An arginine on one of the target's helices anchors the site where this nanobody is modelled, beside a hydrophobic pocket formed by helices and strands. The target is a DUF1330 domain-containing protein from Cytophagales. Every structure and every effect on binding here comes from computation, not experiment.

Target: MPPTQVYYTLLVYIREGQESIYQDYENKVLPLLPKYKGKLELRLKNSITSPNHPDEIHVVSFPTIADFEAYRNDPKRLSLARLFEASVAKAVLIQGIKVDSESSG

Starting nanobody: QVQLVESGGGLVQAGGSLRLSCAASGSIFSKNEMGWYRQAPGKQRELVAAITPDGGLKYADSVKGRFTISRDNAKNTVYLQMNSLKPGDTAVYYCNLLIDEGLFFDSYWGQGTQVTVSS

Modelled complex:
Amino acid sequence: MPPTQVYYTLLVYIREGQESIYQDYENKVLPLLPKYKGKLELRLKNSITSPNHPDEIHVVSFPTIADFEAYRNDPKRLSLARLFEASVAKAVLIQGIKVDSESSG
Amino acid sequence: QVQLVESGGGLVQAGGSLRLSCAASGSIFSKNEMGWYRQAPGKQRELVAAITPDGGLKYADSVKGRFTISRDNAKNTVYLQMNSLKPGDTAVYYCNLLIDEGLFFDSYWGQGTQVTVSS
Repeated sequence: MPPTQVYYTLLVYIREGQESIYQDYENKVLPLLPKYKGKLELRLKNSITSPNHPDEIHVVSFPTIADFEAYRNDPKRLSLARLFEASVAKAVLIQGIKVDSESSG
Repeated sequence: QVQLVESGGGLVQAGGSLRLSCAASGSIFSKNEMGWYRQAPGKQRELVAAITPDGGLKYADSVKGRFTISRDNAKNTVYLQMNSLKPGDTAVYYCNLLIDEGLFFDSYWGQGTQVTVSS
């Protein structure tokens, strides 16, 4: 029976002109993930500008929801809230589990 | 449901003082960063001061030494003590709450309170 990790997909809409602040935020927050057994599974940047599409898509995993909650409460991460507010106009977070494309039956 | 209610604005002479208050609803106040922004006519809204959940303080250079942000977690209230006020401090002052959503922060705003500093 394979272990089931929890996955978080984040859709990020960056404020016009604020890419450098957003990258500063991510450079500081993403290194915190391994401390809580978190992993950045995928980070995509939109290669085609569209007003209706996110600028970046992140998929992050944790072994358990408790690990995610520990990351959430990290004091360094919390101290970066103003960089996020200054750089991100909108975000959408989706919690899920990974679904295998192969059947074991 | 988050509600932020500012009070304490008004008309004051240059050199005077005002104390702004922002009461937040709910028990999430102590776990989240709070801040004060201001917006003068024809200008962009700017951060004035912020206080983190662990008590870290941030100030705009233009108000450092004159303004003090503080919080009272028992009253779910954040304060901005404004001393040595100048006409350039005239603006609508907004309370801001950043609610942590794990991988992102949601921003909530009060309706604002007018501060007018006359010469």

Numbering runs sequentially along each chain, not by an antibody scheme. That arginine, the target's Arg82, is initially held by the binder's Glu33 (CDR1), Tyr37 (framework) and Asn96 (CDR3). Further along CDR3, Leu98 lies against the same helix, Asp100 pairs with the target's Arg72 and Arg77, and Leu103, Phe104 and Phe105 occupy the pocket. Each round modifies the best design so far, the parent. Substitutions are always in the binder.

## Round 1: CDR1 and CDR3

E33A, L103V and S107W together rank far worse, with no reliable pose. Alanine cannot make Glu33's salt bridge to the target's Arg82, valine has less reach into the pocket than leucine, and tryptophan crowds a position that only grazed the target's Glu85. Any of these could be responsible.

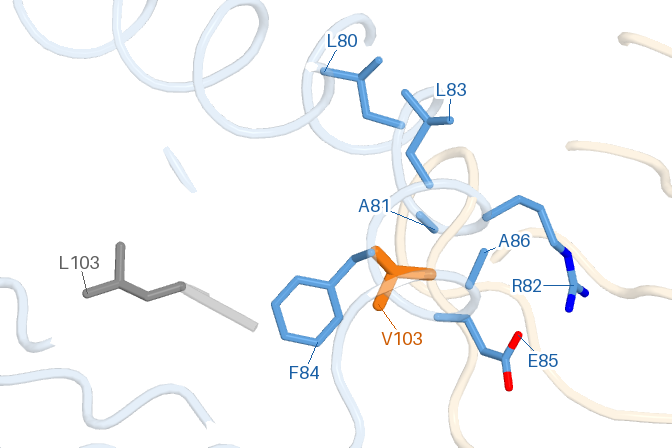
L103V laid onto the parent's pose, with target residues Leu80 to Ala86 drawn; the old side chain is gray, the new orange and the target blue. Dashes in these pictures mark polar contacts in a single prediction; some don't hold up in repeat predictions, and the text doesn't count them.

## Round 2: position 100

D100N ranks better and becomes the parent. Aspartate's salt bridges to the target's Arg72 and Arg77 go, but asparagine hydrogen-bonds to Asn73, Arg77 and the backbone of Arg72. An amide both donates and accepts hydrogen bonds, which seems to suit this spot better than a negative charge.

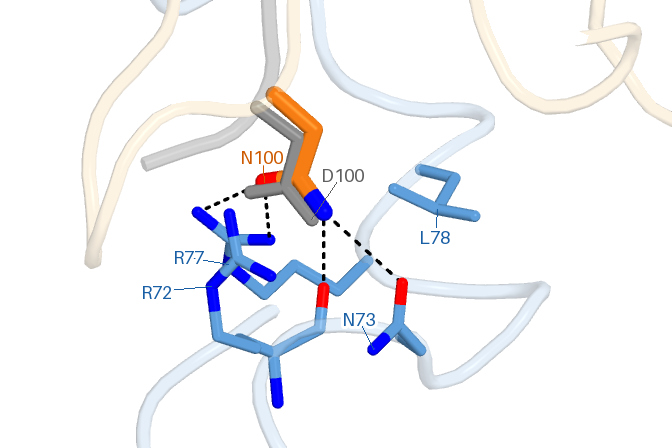
D100N with the target's Arg72, Asn73, Arg77 and Leu78.

## Round 3: CDR3 hydrophobics

With L98F, F104M and F105V, the design is expected to be a much weaker binder, and its placement is uncertain. The binder's Phe104 had packed on the target's Phe84, Ala91, Val92 and Leu93, and Phe105 on Tyr25 and the Arg77–Phe84 stretch. Both rings go while position 98 grows, suggesting that shape matters as well as hydrophobicity.

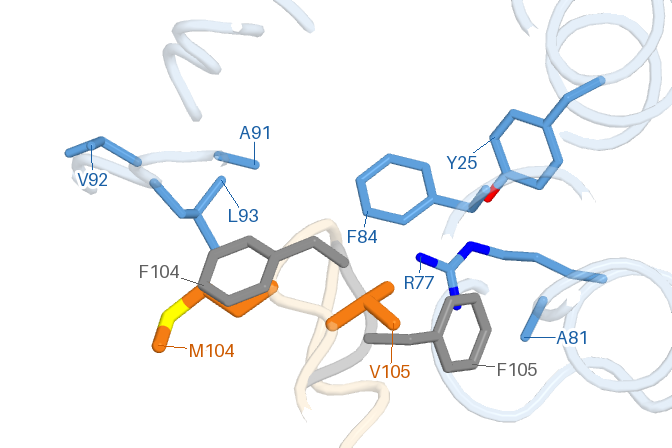
F105V and F104M with target residues including Tyr25, Phe84 and Leu93.

## Round 4: along CDR3

L98V, G102Q and F105Y rank far worse and yield no dependable pose. Valine shortens a side chain resting on the target's Ala81, Arg82 and Glu85. Glutamine replaces a glycine whose backbone bonded to Arg72, and tyrosine brings a hydroxyl into mostly nonpolar surroundings. Their effects cannot be separated.

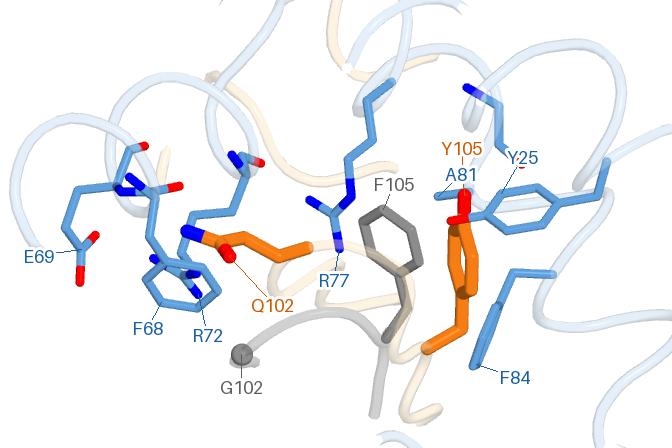
F105Y and G102Q laid onto the parent's pose, with target residues including Tyr25, Arg72 and Arg77.

## Round 5: all three loops

M34P, P53G and F105W rank far better and are carried forward. Trp105 covers the target's Arg77, Leu78, Ala81 and Phe84 with a broader ring, though it misses Tyr25. Pro34 and Gly53 hardly reach the target, but nearby the binder's Lys31 now meets Asn73, Thr52 meets Ser79, and the Glu33 backbone bonds to Arg82. Fuller packing and reshaped loops may both contribute.

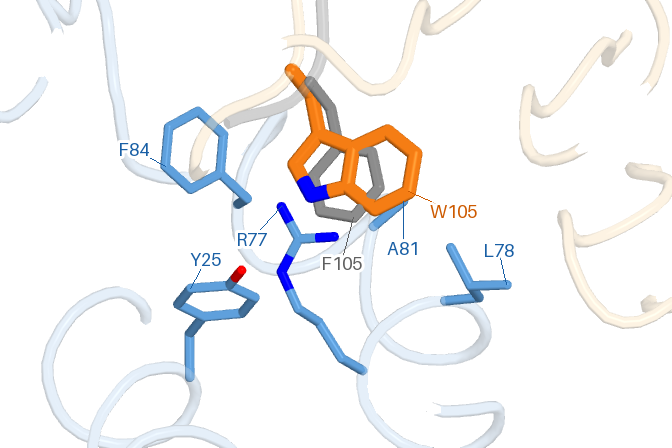
F105W with the target's Tyr25, Arg77, Leu78, Ala81 and Phe84.

## Round 6: CDR3 again

Combining L98I, N100Q and F104R gives a design predicted to bind much more weakly, without a trustworthy pose. Arginine puts a charge where a ring lay among the target's Leu10, Phe84, Ala91 and Leu93, an obvious suspect. Glutamine may also overshoot Asn100's hydrogen bonds, and isoleucine branches differently against the helix.

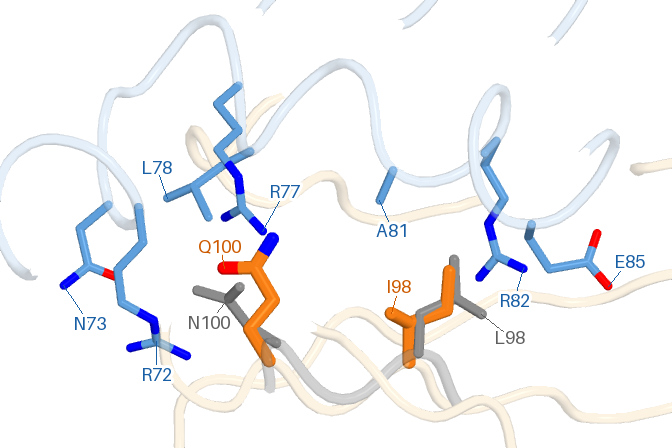
N100Q and L98I laid onto the parent's pose, with target residues including Arg72, Asn73 and Arg82.

## Round 7: positions 33, 53 and 104

E33F, G53A and F104Y rank far worse. Phe33 gives up the salt bridge to the target's Arg82 and, like Ala53, packs on Leu78. Tyr104 keeps the pocket contacts and adds a backbone bond to Arg77, but its hydroxyl may be costly to bury. The binder's Lys31, Thr52 and Asp54 also lose packing, so no single cause stands out.

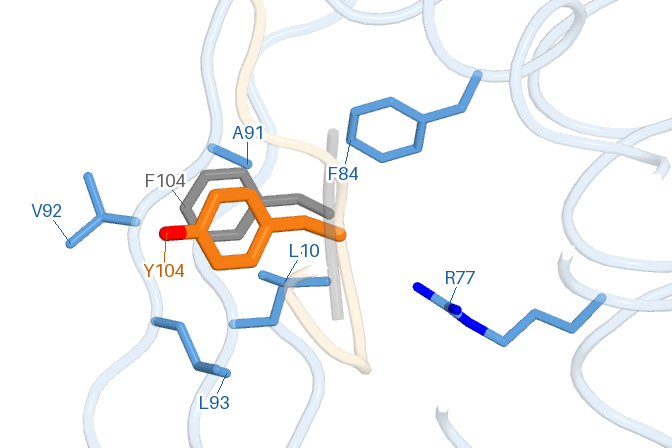
F104Y with target residues including Leu10, Arg77, Phe84 and Leu93.

## Round 8: position 54

D54L ranks worse. Leucine touches the target's Pro75 and Leu78 just as aspartate did, while the binder's Thr52 loses Ser79 and Trp105 gains Tyr25. These shifts explain little, though this edge of the site apparently does not reward a larger nonpolar group.

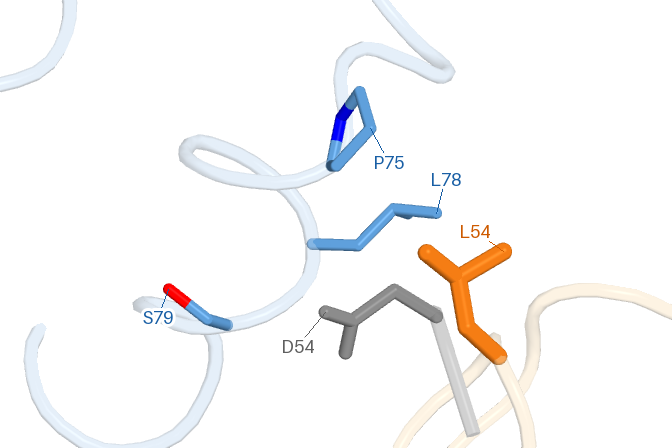
D54L with the target's Pro75, Leu78 and Ser79.

## Round 9: CDR2 and the CDR3 tip

A much weaker binder is expected from D54N, L103K and F104P, and no convincing pose emerges. The first is a mild change beside the target's Pro75. Lysine, however, brings charge to a position enclosed by Leu10, Phe68, Tyr71 and Leu93, and proline removes a ring and constrains the backbone, making these the likelier causes.

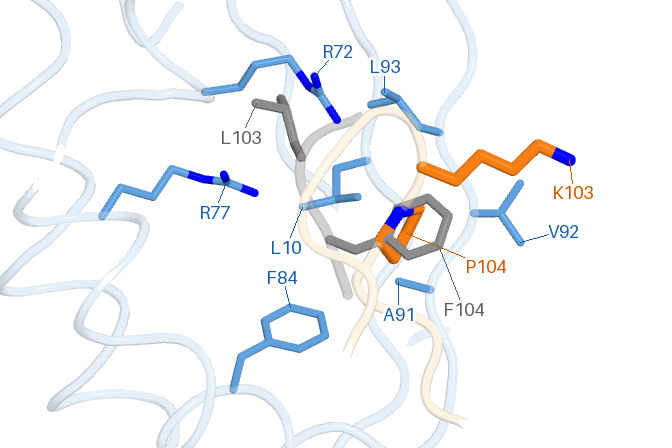
L103K and F104P laid onto the parent's pose, with target residues including Leu10, Phe84 and Leu93.

## Round 10: positions 29, 52 and 101

F29N, T52D and E101G rank better, giving a new parent. Asn29 makes no steady contact, Asp52 packs on the target's Ser79 as threonine did, and Gly101 only brushes the pocket rim. The binder's Glu33 loses its salt bridge to Arg82, while Pro34 gains a backbone bond to that arginine and Ala50 packs on it. The gain may reflect subtle reseating, but the contacts do not settle it.

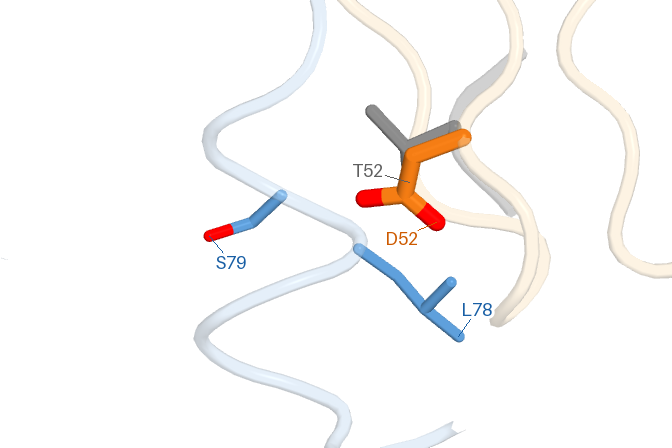
T52D with the target's Leu78 and Ser79.

## Round 11: CDR1 and CDR2

E33D, D54S and K58R are expected to make a stronger binder, and all are kept. The shorter Asp33 restores the salt bridge to the target's Arg82 and packs on Ala81. Ser54 stays on Pro75, while Arg58 drops lysine's bond to the Ser79 backbone. The recovered charge pair is a plausible explanation, though it is not tested alone.

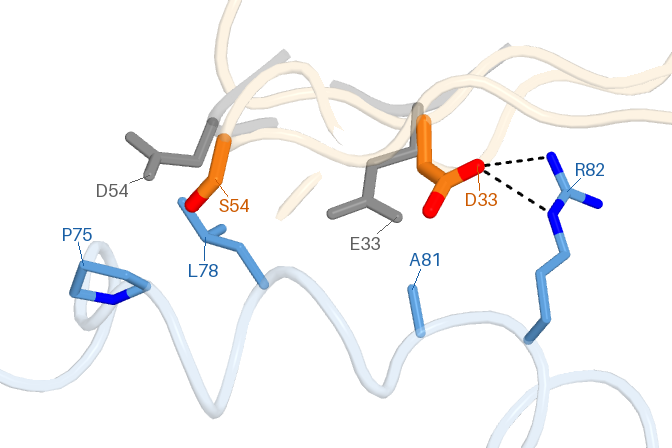
E33D and D54S with the target's Pro75, Leu78, Ala81 and Arg82.

## Round 12: positions 34, 50 and 103

P34L, A50S and L103I rank worse. Positions 34 and 50 touch the target's Arg82 much as before. Ile103 keeps Tyr8, Tyr71 and Leu93 but loses Val60 and Phe68, so branching nearer the backbone may leave the pocket underfilled, although the other substitutions could contribute.

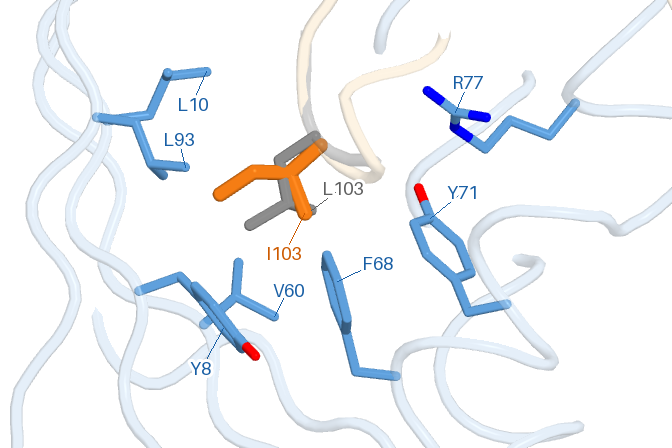
L103I with target residues including Tyr8, Val60, Phe68 and Tyr71.

## Round 13: moving tryptophans

The variant carrying S54W, G101W and W105L ranks far worse and cannot be placed reliably. Large rings replace small residues beside the target's Pro75 and at the pocket rim, while leucine offers less surface to Leu78, Ala81 and Phe84. Both crowding and lost packing are plausible.

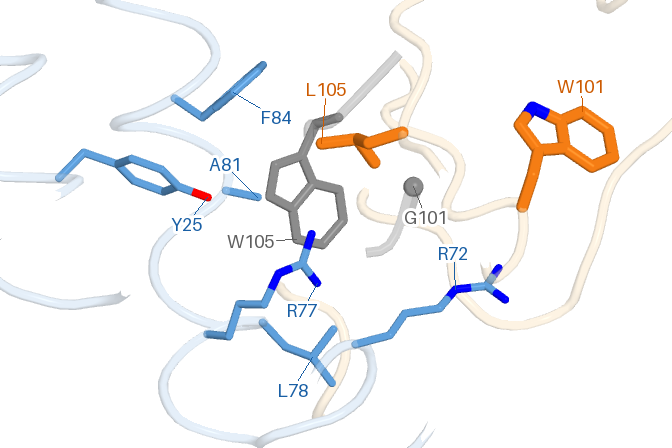
W105L and G101W laid onto the parent's pose, with target residues including Arg77, Leu78 and Phe84.

## Round 14: positions 52, 104 and 105

D52K, F104V and W105V are predicted to weaken binding greatly, leaving the pose unresolved. Valines probably cannot fill the space of the rings flanking the target's Phe84, and lysine reverses the charge beside Leu78 and Ser79, on an arginine-rich face.

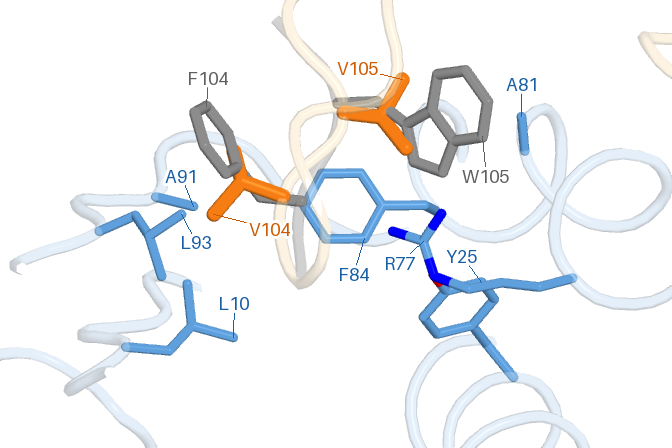
F104V and W105V with target residues including Leu10, Ala81, Phe84 and Leu93.

## Round 15: position 102

G102D alone ranks far worse. Glycine's backbone bond to the target's Arg77 disappears, and aspartate presses against Phe68 and Leu93. A carboxylate is poorly matched to those nonpolar neighbours, and the loop may need glycine's flexibility, which would also fit the G102Q variant.

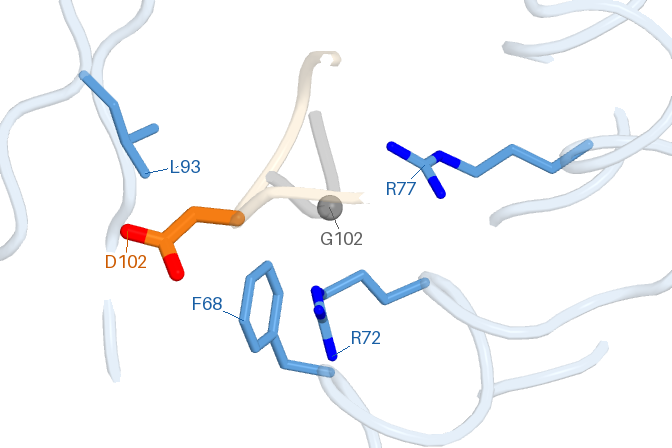
G102D with the target's Phe68, Arg72, Arg77 and Leu93.

## Round 16: position 34

P34Q ranks about the same, so the parent stays. Either residue merely grazes the target's Arg82. The binder's Ser30 and Lys31 gain contacts while Asn100 loses its bond to Asn73, with no clear net effect. Proline is evidently not essential here.

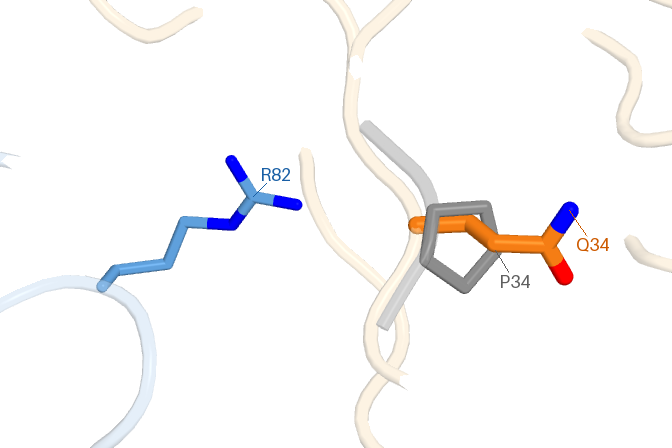
P34Q with the target's Arg82.

## Round 17: position 100 again

N100W is expected to be a much weaker binder. Tryptophan packs on the target's Arg72 and Leu78 and still bonds to Asn73, but the hydrogen bonds to Arg72 and Arg77 vanish, as does the binder's Asp33 salt bridge to Arg82. The bulk seems to disturb polar contacts well beyond its own position.

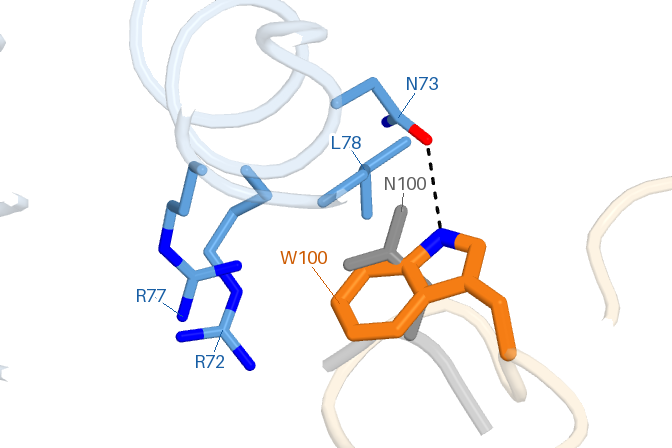
N100W with the target's Arg72, Asn73, Arg77 and Leu78.

## Round 18: position 52

With D52I, the design ranks far worse. Isoleucine keeps the target's Ser79 but loses Leu78, and the binder's Asn100 again lets go of Asn73. These changes seem small for the penalty; perhaps aspartate's charge complements the basic surface or supports the shape of CDR2.

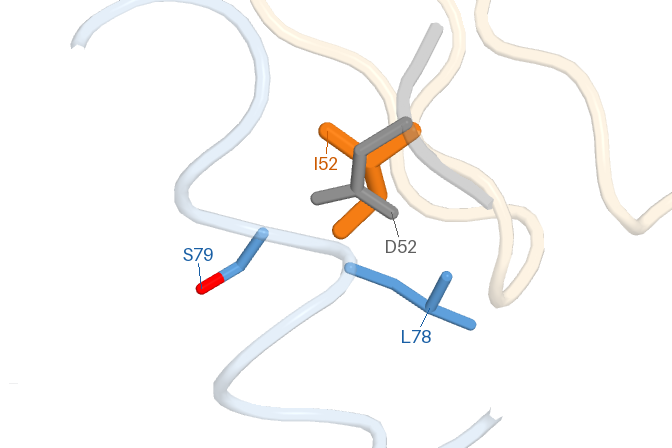
D52I with the target's Leu78 and Ser79.

## Round 19: position 35

G35M ranks far worse. Methionine packs on the target's Arg82, but that arginine loses its bonds to the binder's Asp33 and Tyr37 and ends up near the like-charged Arg58. Glycine probably leaves the room Arg82 needs to reach its partners.

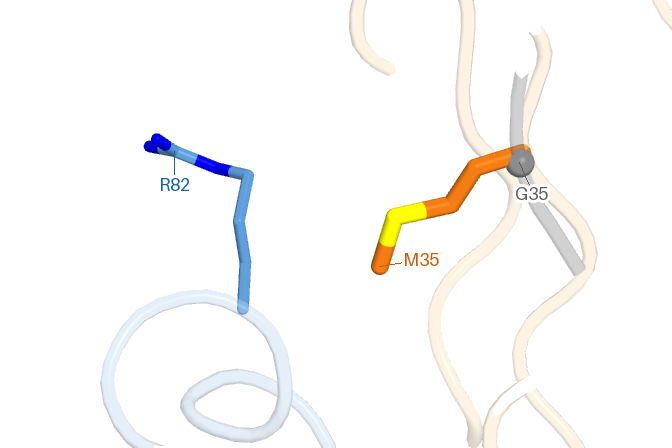
G35M with the target's Arg82.

## What the predictions favor

The best design comes from round 11. It ranks far better than the start, has a confidently predicted interface, and carries F29N, E33D, M34P, T52D, P53G, D54S, K58R, D100N, E101G and F105W.

Final nanobody: QVQLVESGGGLVQAGGSLRLSCAASGSINSKNDPGWYRQAPGKQRELVAAIDGSGGLRYADSVKGRFTISRDNAKNTVYLQMNSLKPGDTAVYYCNLLINGGLFWDSYWGQGTQVTVSS

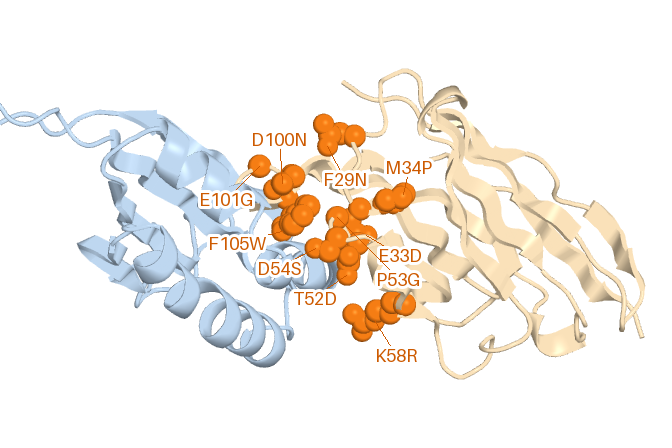
The final complex, target pale blue and binder pale orange, with side chains that differ from the start as orange spheres.

For the target's hydrophobic pocket, the predictions favor leucine at binder position 103, phenylalanine at 104 and a large aromatic, tryptophan in the best design, at 105, with Leu98 along the helix. Variants with smaller or charged residues at 103 to 105 all rank lower, though always alongside other substitutions.

Around the target's Arg82, they favor a carboxylate at 33, hydrogen bonds from Tyr37 and Asn96, and the space left by Gly35. The target's Arg72, Asn73 and Arg77 are best met by a compact amide at 100 and the backbone of Gly102, while small polar residues at 52 and 54 suit the Pro75–Ser79 edge. Avoid bulk at 35 and 100, charge at 102, and larger nonpolar side chains at 52 and 54.